Stepwise mutation of a minibinder against prophage integrase IntA

The target is prophage integrase IntA from Thiothrix winogradskyi.

Target sequence, possibly a single domain: MSLTDVQVRNVKPKDKDYKLSDGKGLFLLVKMNDSKLWRFNYHFQKKEKSLSVGAYSEVSLKMARQKRDEARRLLDEGKDPSLEKRLKKQLNARGRSQLS

Starting binder sequence: MKEFLRSLSPEQLDRMHDLVHRVMSADDIEEAIAELAAEEGISADTIRFLYAFADAVIDQDGDSDEVYDYLMYLRNQ

A model of the two together, with the target as the first chain:
Amino acid sequence: MSLTDVQVRNVKPKDKDYKLSDGKGLFLLVKMNDSKLWRFNYHFQKKEKSLSVGAYSEVSLKMARQKRDEARRLLDEGKDPSLEKRLKKQLNARGRSQLS
Amino acid sequence: MKEFLRSLSPEQLDRMHDLVHRVMSADDIEEAIAELAAEEGISADTIRFLYAFADAVIDQDGDSDEVYDYLMYLRNQ
Repeated sequence: MSLTDVQVRNVKPKDKDYKLSDGKGLFLLVKMNDSKLWRFNYHFQKKEKSLSVGAYSEVSLKMARQKRDEARRLLDEGKDPSLEKRLKKQLNARGRSQLS
Repeated sequence: MKEFLRSLSPEQLDRMHDLVHRVMSADDIEEAIAELAAEEGISADTIRFLYAFADAVIDQDGDSDEVYDYLMYLRNQ
């Protein structure tokens, strides 16, 4: 079942955290404190893994889907999307703040 | 909580990490916490705390591997 922009915009907090699925491992986690967070759940090498995609509304449904689709392409290549994201962040951090 | 983590072998920490991710993957989080507490003989409050910690790590632009790293860090404090 796929989400719509209207559904995402109109979600409200409940008395517990809950999920709204967009399919293919992407869901919106709606927190009791009204935080709305995109996450991607997947399996890699027989382990269940979870990856932050970002916060709504900074990350739109369209952007979240793009990030999910990128992660799934990496999985198809046998790569772990979480590791690839961490390596990219580490390389960027080293390239910009390398100590002498 | 630090005392609990300090008591774990590396293998037990890895098991706790896996259990937390089973909670994170469940459709109903509170139901999963209760089921895993009964299954593993660990208090529901302990599992809930570990879940909340992992949840907070991922909320800070994190992932499952970073959860493991932070649990190990706390264990070694």

All structures and outcomes here are computed predictions, with nothing measured at the bench.

Step 1 is Asp65→Tyr in binder helix 5. Asp65 forms a salt bridge with target Lys49 but also lies near the like charge of target Asp80. Incorporating this mutation is predicted to reduce affinity, and the starting design stays. The tyrosine hydrogen bonds to target Lys49 and Asp80 and rests against Asp80, Ser82, Leu83 and Arg86, while target Lys89 switches its salt bridge from binder Asp61 to Glu66. The added contact probably does not repay the loss of a negative charge on this basic surface.

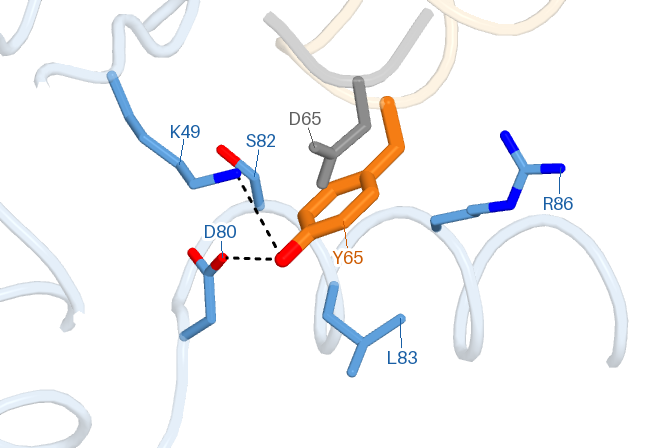
Binder Asp65→Tyr, with the old side chain in gray, the new one in orange, and target Lys49, Asp80, Ser82, Leu83 and Arg86 in blue. The close-ups each come from a single predicted structure, whose polar contacts are dashed; the text goes by what most predictions agree on, which may be fewer bonds.

Step 2 is Glu66→Phe, the next position in the binder, where the glutamate only grazes target Arg86. The mutation is expected to weaken the interaction greatly and is dropped. The variant cannot be placed on the target with confidence. Losing an acid near basic residues may matter, but so light a contact does not explain so large an effect.

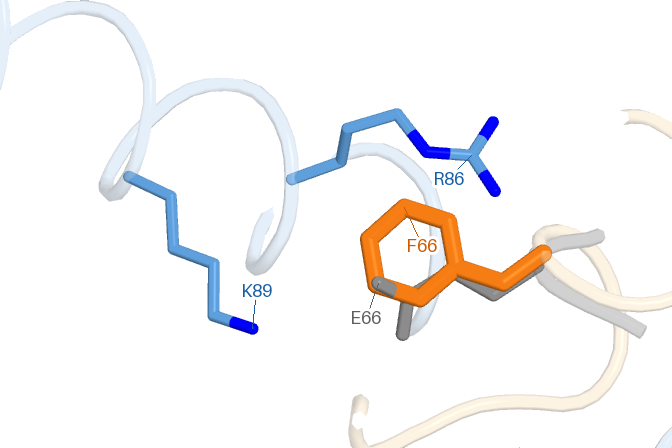
Binder Glu66→Phe with target Arg86 and Lys89.

Step 3 combines Asp55→Pro and Asp59→Ser in binder helix 4. Both aspartates form salt bridges with target Lys31 and Arg39. Asp55 also makes a backbone hydrogen bond to Arg39 and sits near target Asp17, while Asp59 leans on target Leu37. The prediction places the pair far below the best design so far, and neither is kept. No reliable pose emerges. The mutations remove both acids, and proline can distort a helix, but these possible causes cannot be separated here.

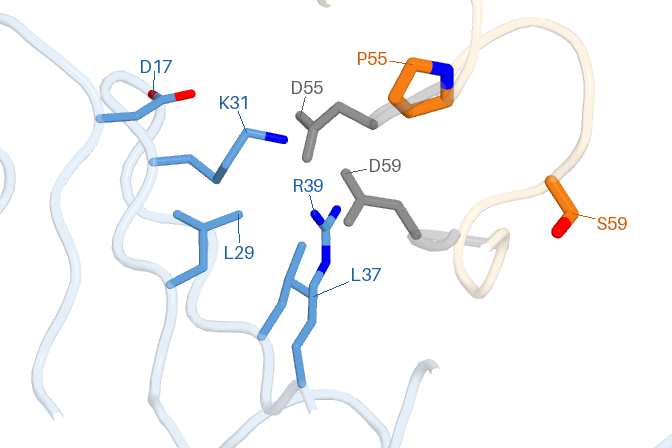
Binder Asp55→Pro and Asp59→Ser, laid onto the earlier design's pose, with target Asp17, Leu29, Lys31, Leu37 and Arg39.

Step 4 is His21→Met in binder helix 2, where the histidine lies against target Lys49. This mutation leaves predicted binding about as it is, so His21 stays. The methionine rests on target Glu48 instead, which suggests that one modest packing contact has replaced another of similar worth.

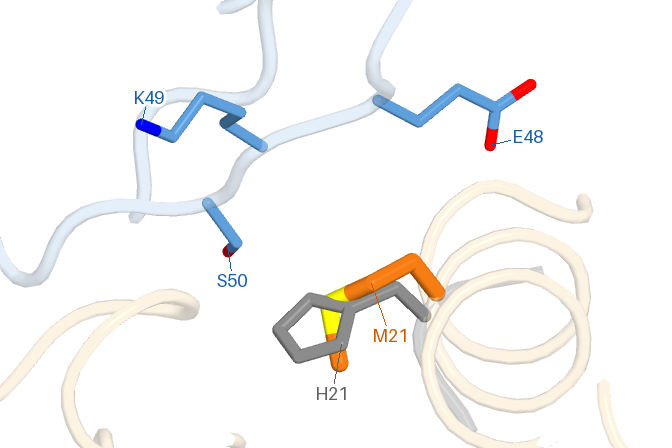
Binder His21→Met with target Glu48, Lys49 and Ser50.

Step 5 pairs Met24→Ala in binder helix 2 with Asp63→Glu in the loop between helices 4 and 5. Met24 makes a backbone hydrogen bond to target Lys19, and Asp63 sits against target Leu51 and Ser82. Set against the best design so far, the variant's modelled binding is far inferior, and it is discarded. There is no trustworthy pose to inspect. The shorter side chain at 24, the longer one at 63, or both could be responsible.

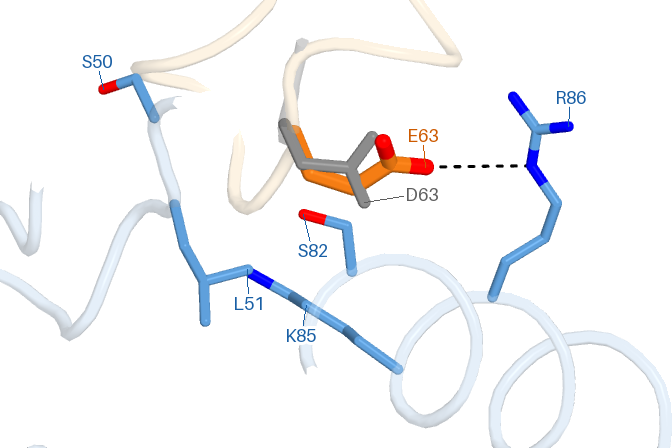
Binder Asp63→Glu with target Ser50, Leu51, Ser82, Lys85 and Arg86.

Step 6 is Asp59→Trp, replacing a binder acid that pairs with target Lys31 and Arg39 and touches Leu37. Predicted engagement of the target wanes, and Asp59 is retained. The tryptophan keeps the Leu37 contact but forms neither salt bridge. Charge seems to count for more than bulk here, which is consistent with step 3.

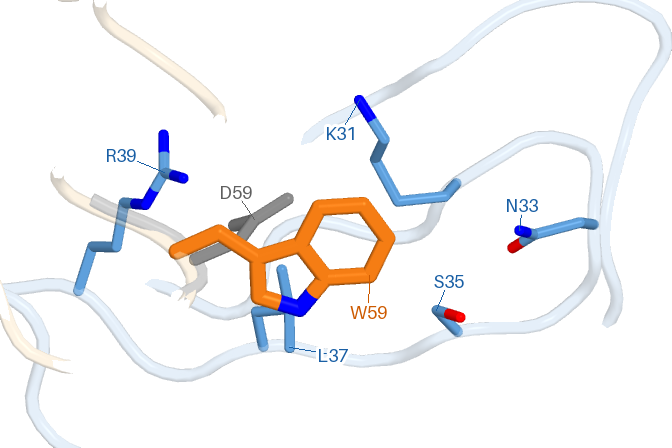
Binder Asp59→Trp with target Lys31, Asn33, Ser35, Leu37 and Arg39.

Step 7 combines Ser25→His in binder helix 2 with Glu30→Asp in helix 3. Ser25 hydrogen bonds to target Glu48, and Glu30 has no lasting contact with the target. Incorporating the pair is predicted to boost affinity greatly, and this becomes the best design so far. His25 settles against target Asn41, Tyr42 and Glu48 and hydrogen bonds to the backbone of Lys49. Binder Met24 gains a backbone hydrogen bond to target Asn41, while Asp30 just brushes target Lys16. A histidine ring offers both a packing surface and polar nitrogens, which may suit these target strands, although neither mutation is tested alone.

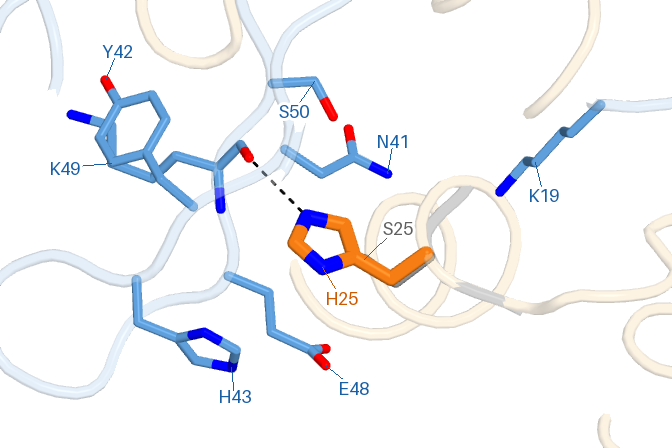
Binder Ser25→His with target Lys19, Asn41, Tyr42, His43, Glu48, Lys49 and Ser50.

Step 8 makes Asp27→Ser and Asp63→His, both in binder loops. Asp27 lightly touches target Lys19. Asp63 rests on target Leu51 and Ser82 and now also forms a salt bridge with Arg86. Together the mutations are expected to weaken the interaction, and they are set aside. Ser27 has no persistent contact, and His63 lies against target Leu51, Ser82, Lys85 and Arg86 without the salt bridge. Target Lys89 changes partner from binder Asp61 to Glu66, and target Arg86 pairs with binder Asp69 in place of Asp65. Removing two acids plausibly costs more than this rearrangement recovers.

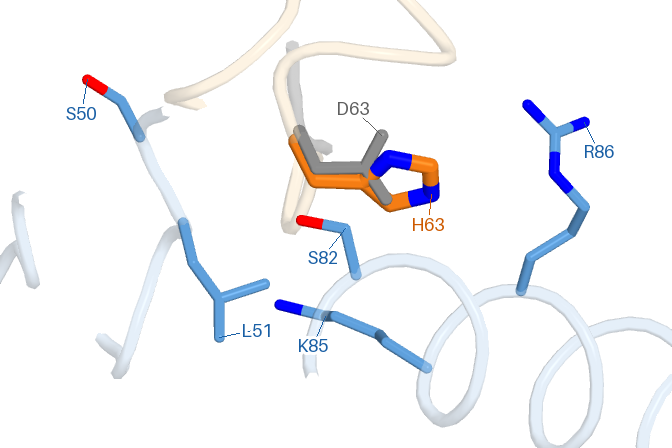
Binder Asp63→His with target Ser50, Leu51, Ser82, Lys85 and Arg86.

Step 9 is Asp63→Phe with Asp65→Tyr. Both binder aspartates pair with target Arg86, with Asp63 also touching target Leu51 and Ser82, and Asp65 bridging to target Lys49. The computation places the variant far below the best design so far, which stands. The binder shifts on the target, leaving Phe63 just in reach of target Lys89 and Tyr65 against Arg86. Binder Asp59 loses its salt bridge to target Lys31, Gly62 its backbone pairing with target Ser52, and Ser64 its contact with target Lys49. Two bulky, neutral rings apparently do not fit the original arrangement.

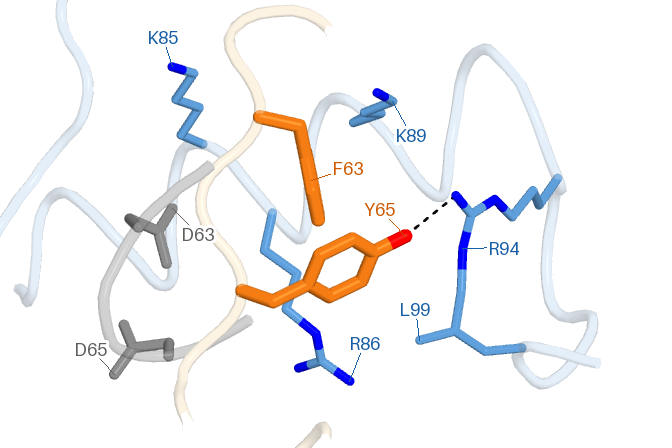
Binder Asp63→Phe and Asp65→Tyr, with the old binder laid onto the variant's pose, and target Lys85, Arg86, Lys89, Arg94 and Leu99.

Step 10 joins Asp18→Tyr in binder helix 2 with Ile58→Gln in helix 4. Asp18 forms a salt bridge with target Lys47, and Ile58 nestles against target Arg39 and Ser52. These mutations sharply weaken predicted binding and are not carried forward. The variant's placement is uncertain. The lost charge, the polar amide in place of a hydrophobic side chain, or both may be the cause.

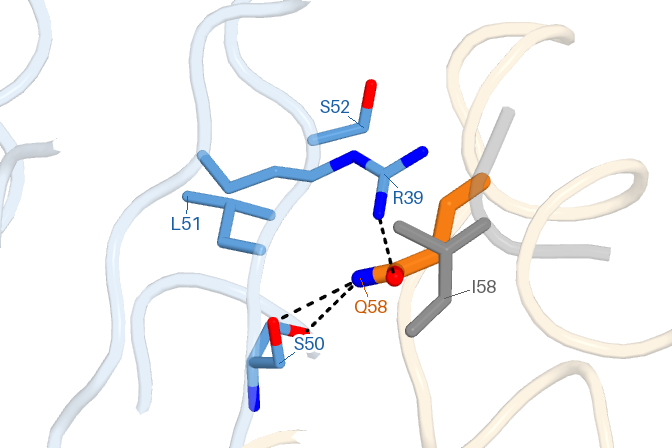
Binder Ile58→Gln with target Arg39, Ser50, Leu51 and Ser52.

Step 11 makes Asp61→Ile and Asp63→Val in the same binder loop. Asp61 pairs with target Lys85 and Lys89, and Asp63 pairs with target Arg86 while touching Leu51 and Ser82. Compared with the best design so far, computed binding is far inferior, and both aspartates stay. No dependable pose is found. Branched, nonpolar residues cannot answer the charges on this target helix and may also reshape the loop.

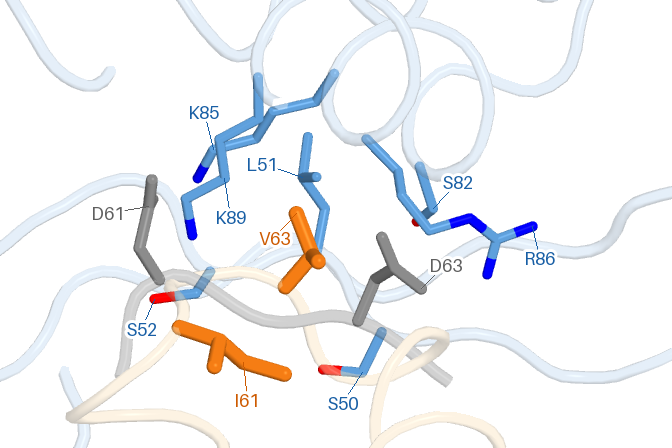
Binder Asp61→Ile and Asp63→Val with target Ser50, Leu51, Ser52, Ser82, Lys85, Arg86 and Lys89.

Step 12 pairs Arg22→Met in binder helix 2 with Asp63→Glu. Arg22 has only a glancing contact with target Glu48, and Asp63 meets target Leu51, Ser82 and Arg86. Modelled engagement wanes, and the pair is dropped. Met22 makes a backbone hydrogen bond to target Glu48. Glu63 keeps the packing but not the Arg86 salt bridge, and target Lys89 again moves from binder Asp61 to Glu66. The longer acid may fit less well, but either mutation could account for the decline.

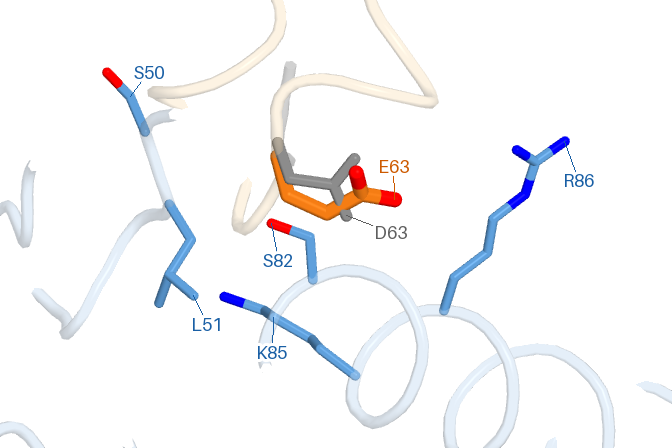
Binder Asp63→Glu beside target Ser50, Leu51, Ser82, Lys85 and Arg86.

Step 13 is Ile58→Leu in binder helix 4, where the isoleucine contacts target Arg39 and Ser52. Incorporating it is predicted to boost affinity, and Leu58 joins the best design so far. The leucine keeps those contacts, extends to target Ser50 and Leu51, and makes a backbone hydrogen bond to Ser52. Binder Gly62 gains a backbone hydrogen bond to Ser52 as well. Leucine is similarly hydrophobic but branches farther from the backbone, which probably lets it fit more closely along the target strand.

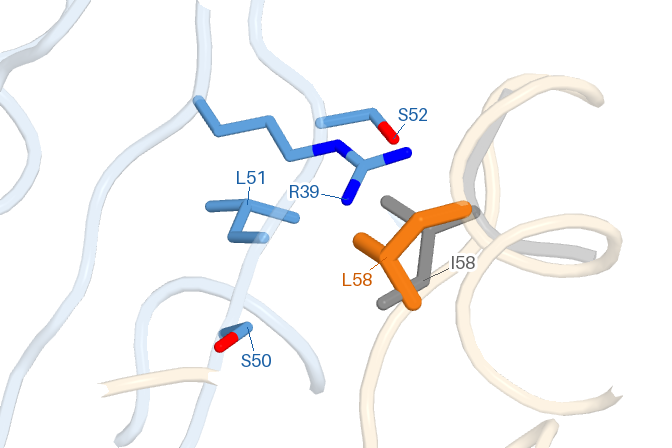
Binder Ile58→Leu with target Arg39, Ser50, Leu51 and Ser52.

Step 14 combines Asp28→Glu in a binder loop with Ile47→Leu in helix 4. Asp28, which paired with target Lys16 in the starting design, now scarcely reaches it, and Ile47 has no regular target contact. The mutations are expected to strengthen the interaction, and both are carried forward. Glu28 forms a salt bridge with target Lys16, and binder Ile29 comes to rest on target Lys19. Leu47 still makes no steady contact. The longer reach of glutamate is a plausible reason, though an effect of Leu47 within the binder cannot be excluded.

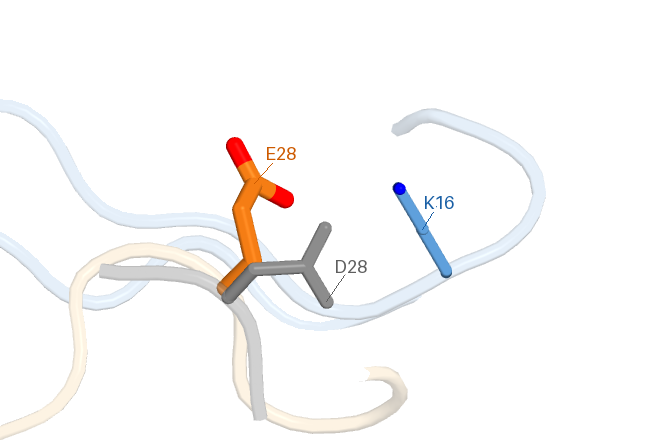
Binder Asp28→Glu with target Lys16.

Step 15 is Ser64→Ala at the start of binder helix 5. Ser64 lies against target Lys49, and both its backbone and its hydroxyl hydrogen bond to the backbone of target Ser50. The prediction places this variant far below the best design so far, so Ser64 stays. Alanine keeps the Lys49 contact but loses the bonds to Ser50. Binder Leu58 parts from target Leu51, and binder Asp61 and Gly62 lose hydrogen bonding to target Ser52. Gains elsewhere, including a salt bridge from binder Asp69 to target Arg86, do not compensate. The hydroxyl probably holds this stretch of the binder in register with the target strand.

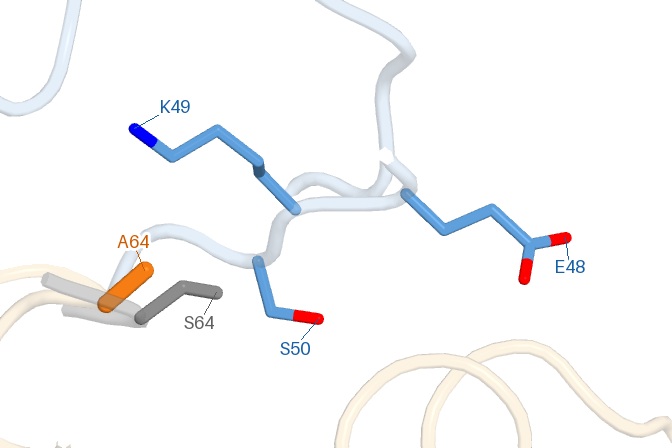
Binder Ser64→Ala with target Glu48, Lys49 and Ser50.

Step 16 is Arg22→Met alone, at the binder arginine that skims target Glu48. This mutation weakens predicted binding and is not kept. The methionine touches Glu48 just as faintly, and binder Asp65 no longer rests against target Arg86. A longer-range attraction to Glu48 may be lost, but the contacts offer no clear explanation. The result also means that the decline in step 12 cannot be pinned on Asp63→Glu.

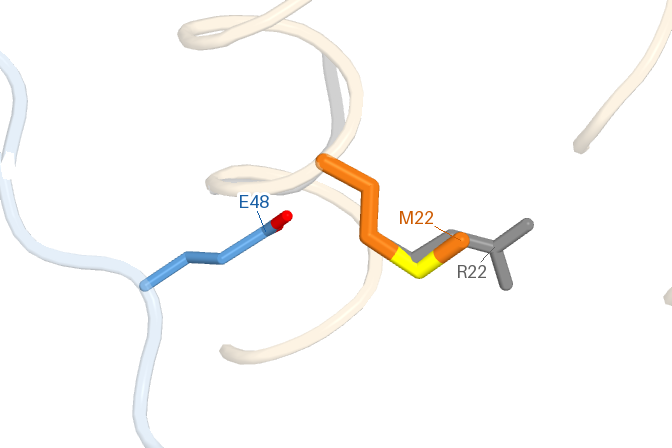
Binder Arg22→Met with target Glu48.

The best design overall comes from step 14 and carries Ser25→His, Asp28→Glu, Glu30→Asp, Ile47→Leu and Ile58→Leu. It is predicted to bind far better than the starting design, and its interface is modelled with confidence.

Final binder sequence: MKEFLRSLSPEQLDRMHDLVHRVMHADEIDEAIAELAAEEGISADTLRFLYAFADAVLDQDGDSDEVYDYLMYLRNQ

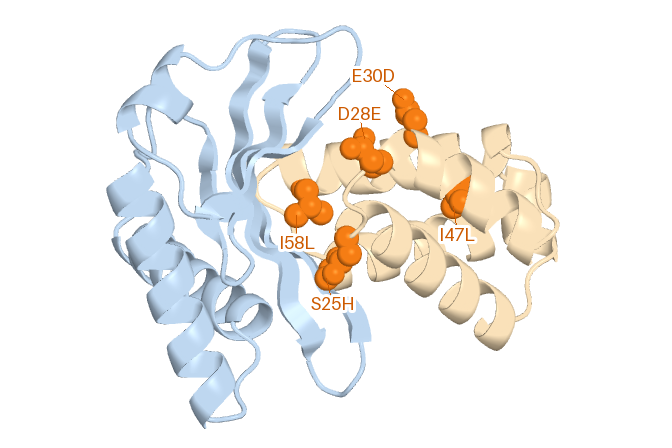
The whole final complex, with the target in pale blue, the binder in pale orange, and side chains that differ from the start as orange spheres.

The predictions favor a binder that meets this basic surface with well-placed acids. Binder Asp55 and Asp59 pair with target Lys31 and Arg39, and binder Asp61, Asp63 and Asp65 cover target Lys85, Arg86, Lys89 and Lys49, with binder Glu66 alongside. Binder Asp18 reaches target Lys47, and Glu28 reaches target Lys16. The evidence is most direct at binder positions 59, 65 and 66, where acids are replaced singly.

Along target Ser50 to Ser52, the predictions favor a close fit and backbone hydrogen bonding, supplied by binder Leu58, the Gly62 backbone and especially Ser64. They also favor histidine at binder position 25, against target Asn41, Tyr42 and Glu48, although His25 and Glu28 are each supported only as part of a pair.

They disfavor trading the binder's interface acids for aromatic or other neutral residues, even where packing increases, as well as removing the Ser64 hydroxyl or replacing Arg22 with methionine. Every predicted gain keeps the binder's charged groups and refines the fit around them.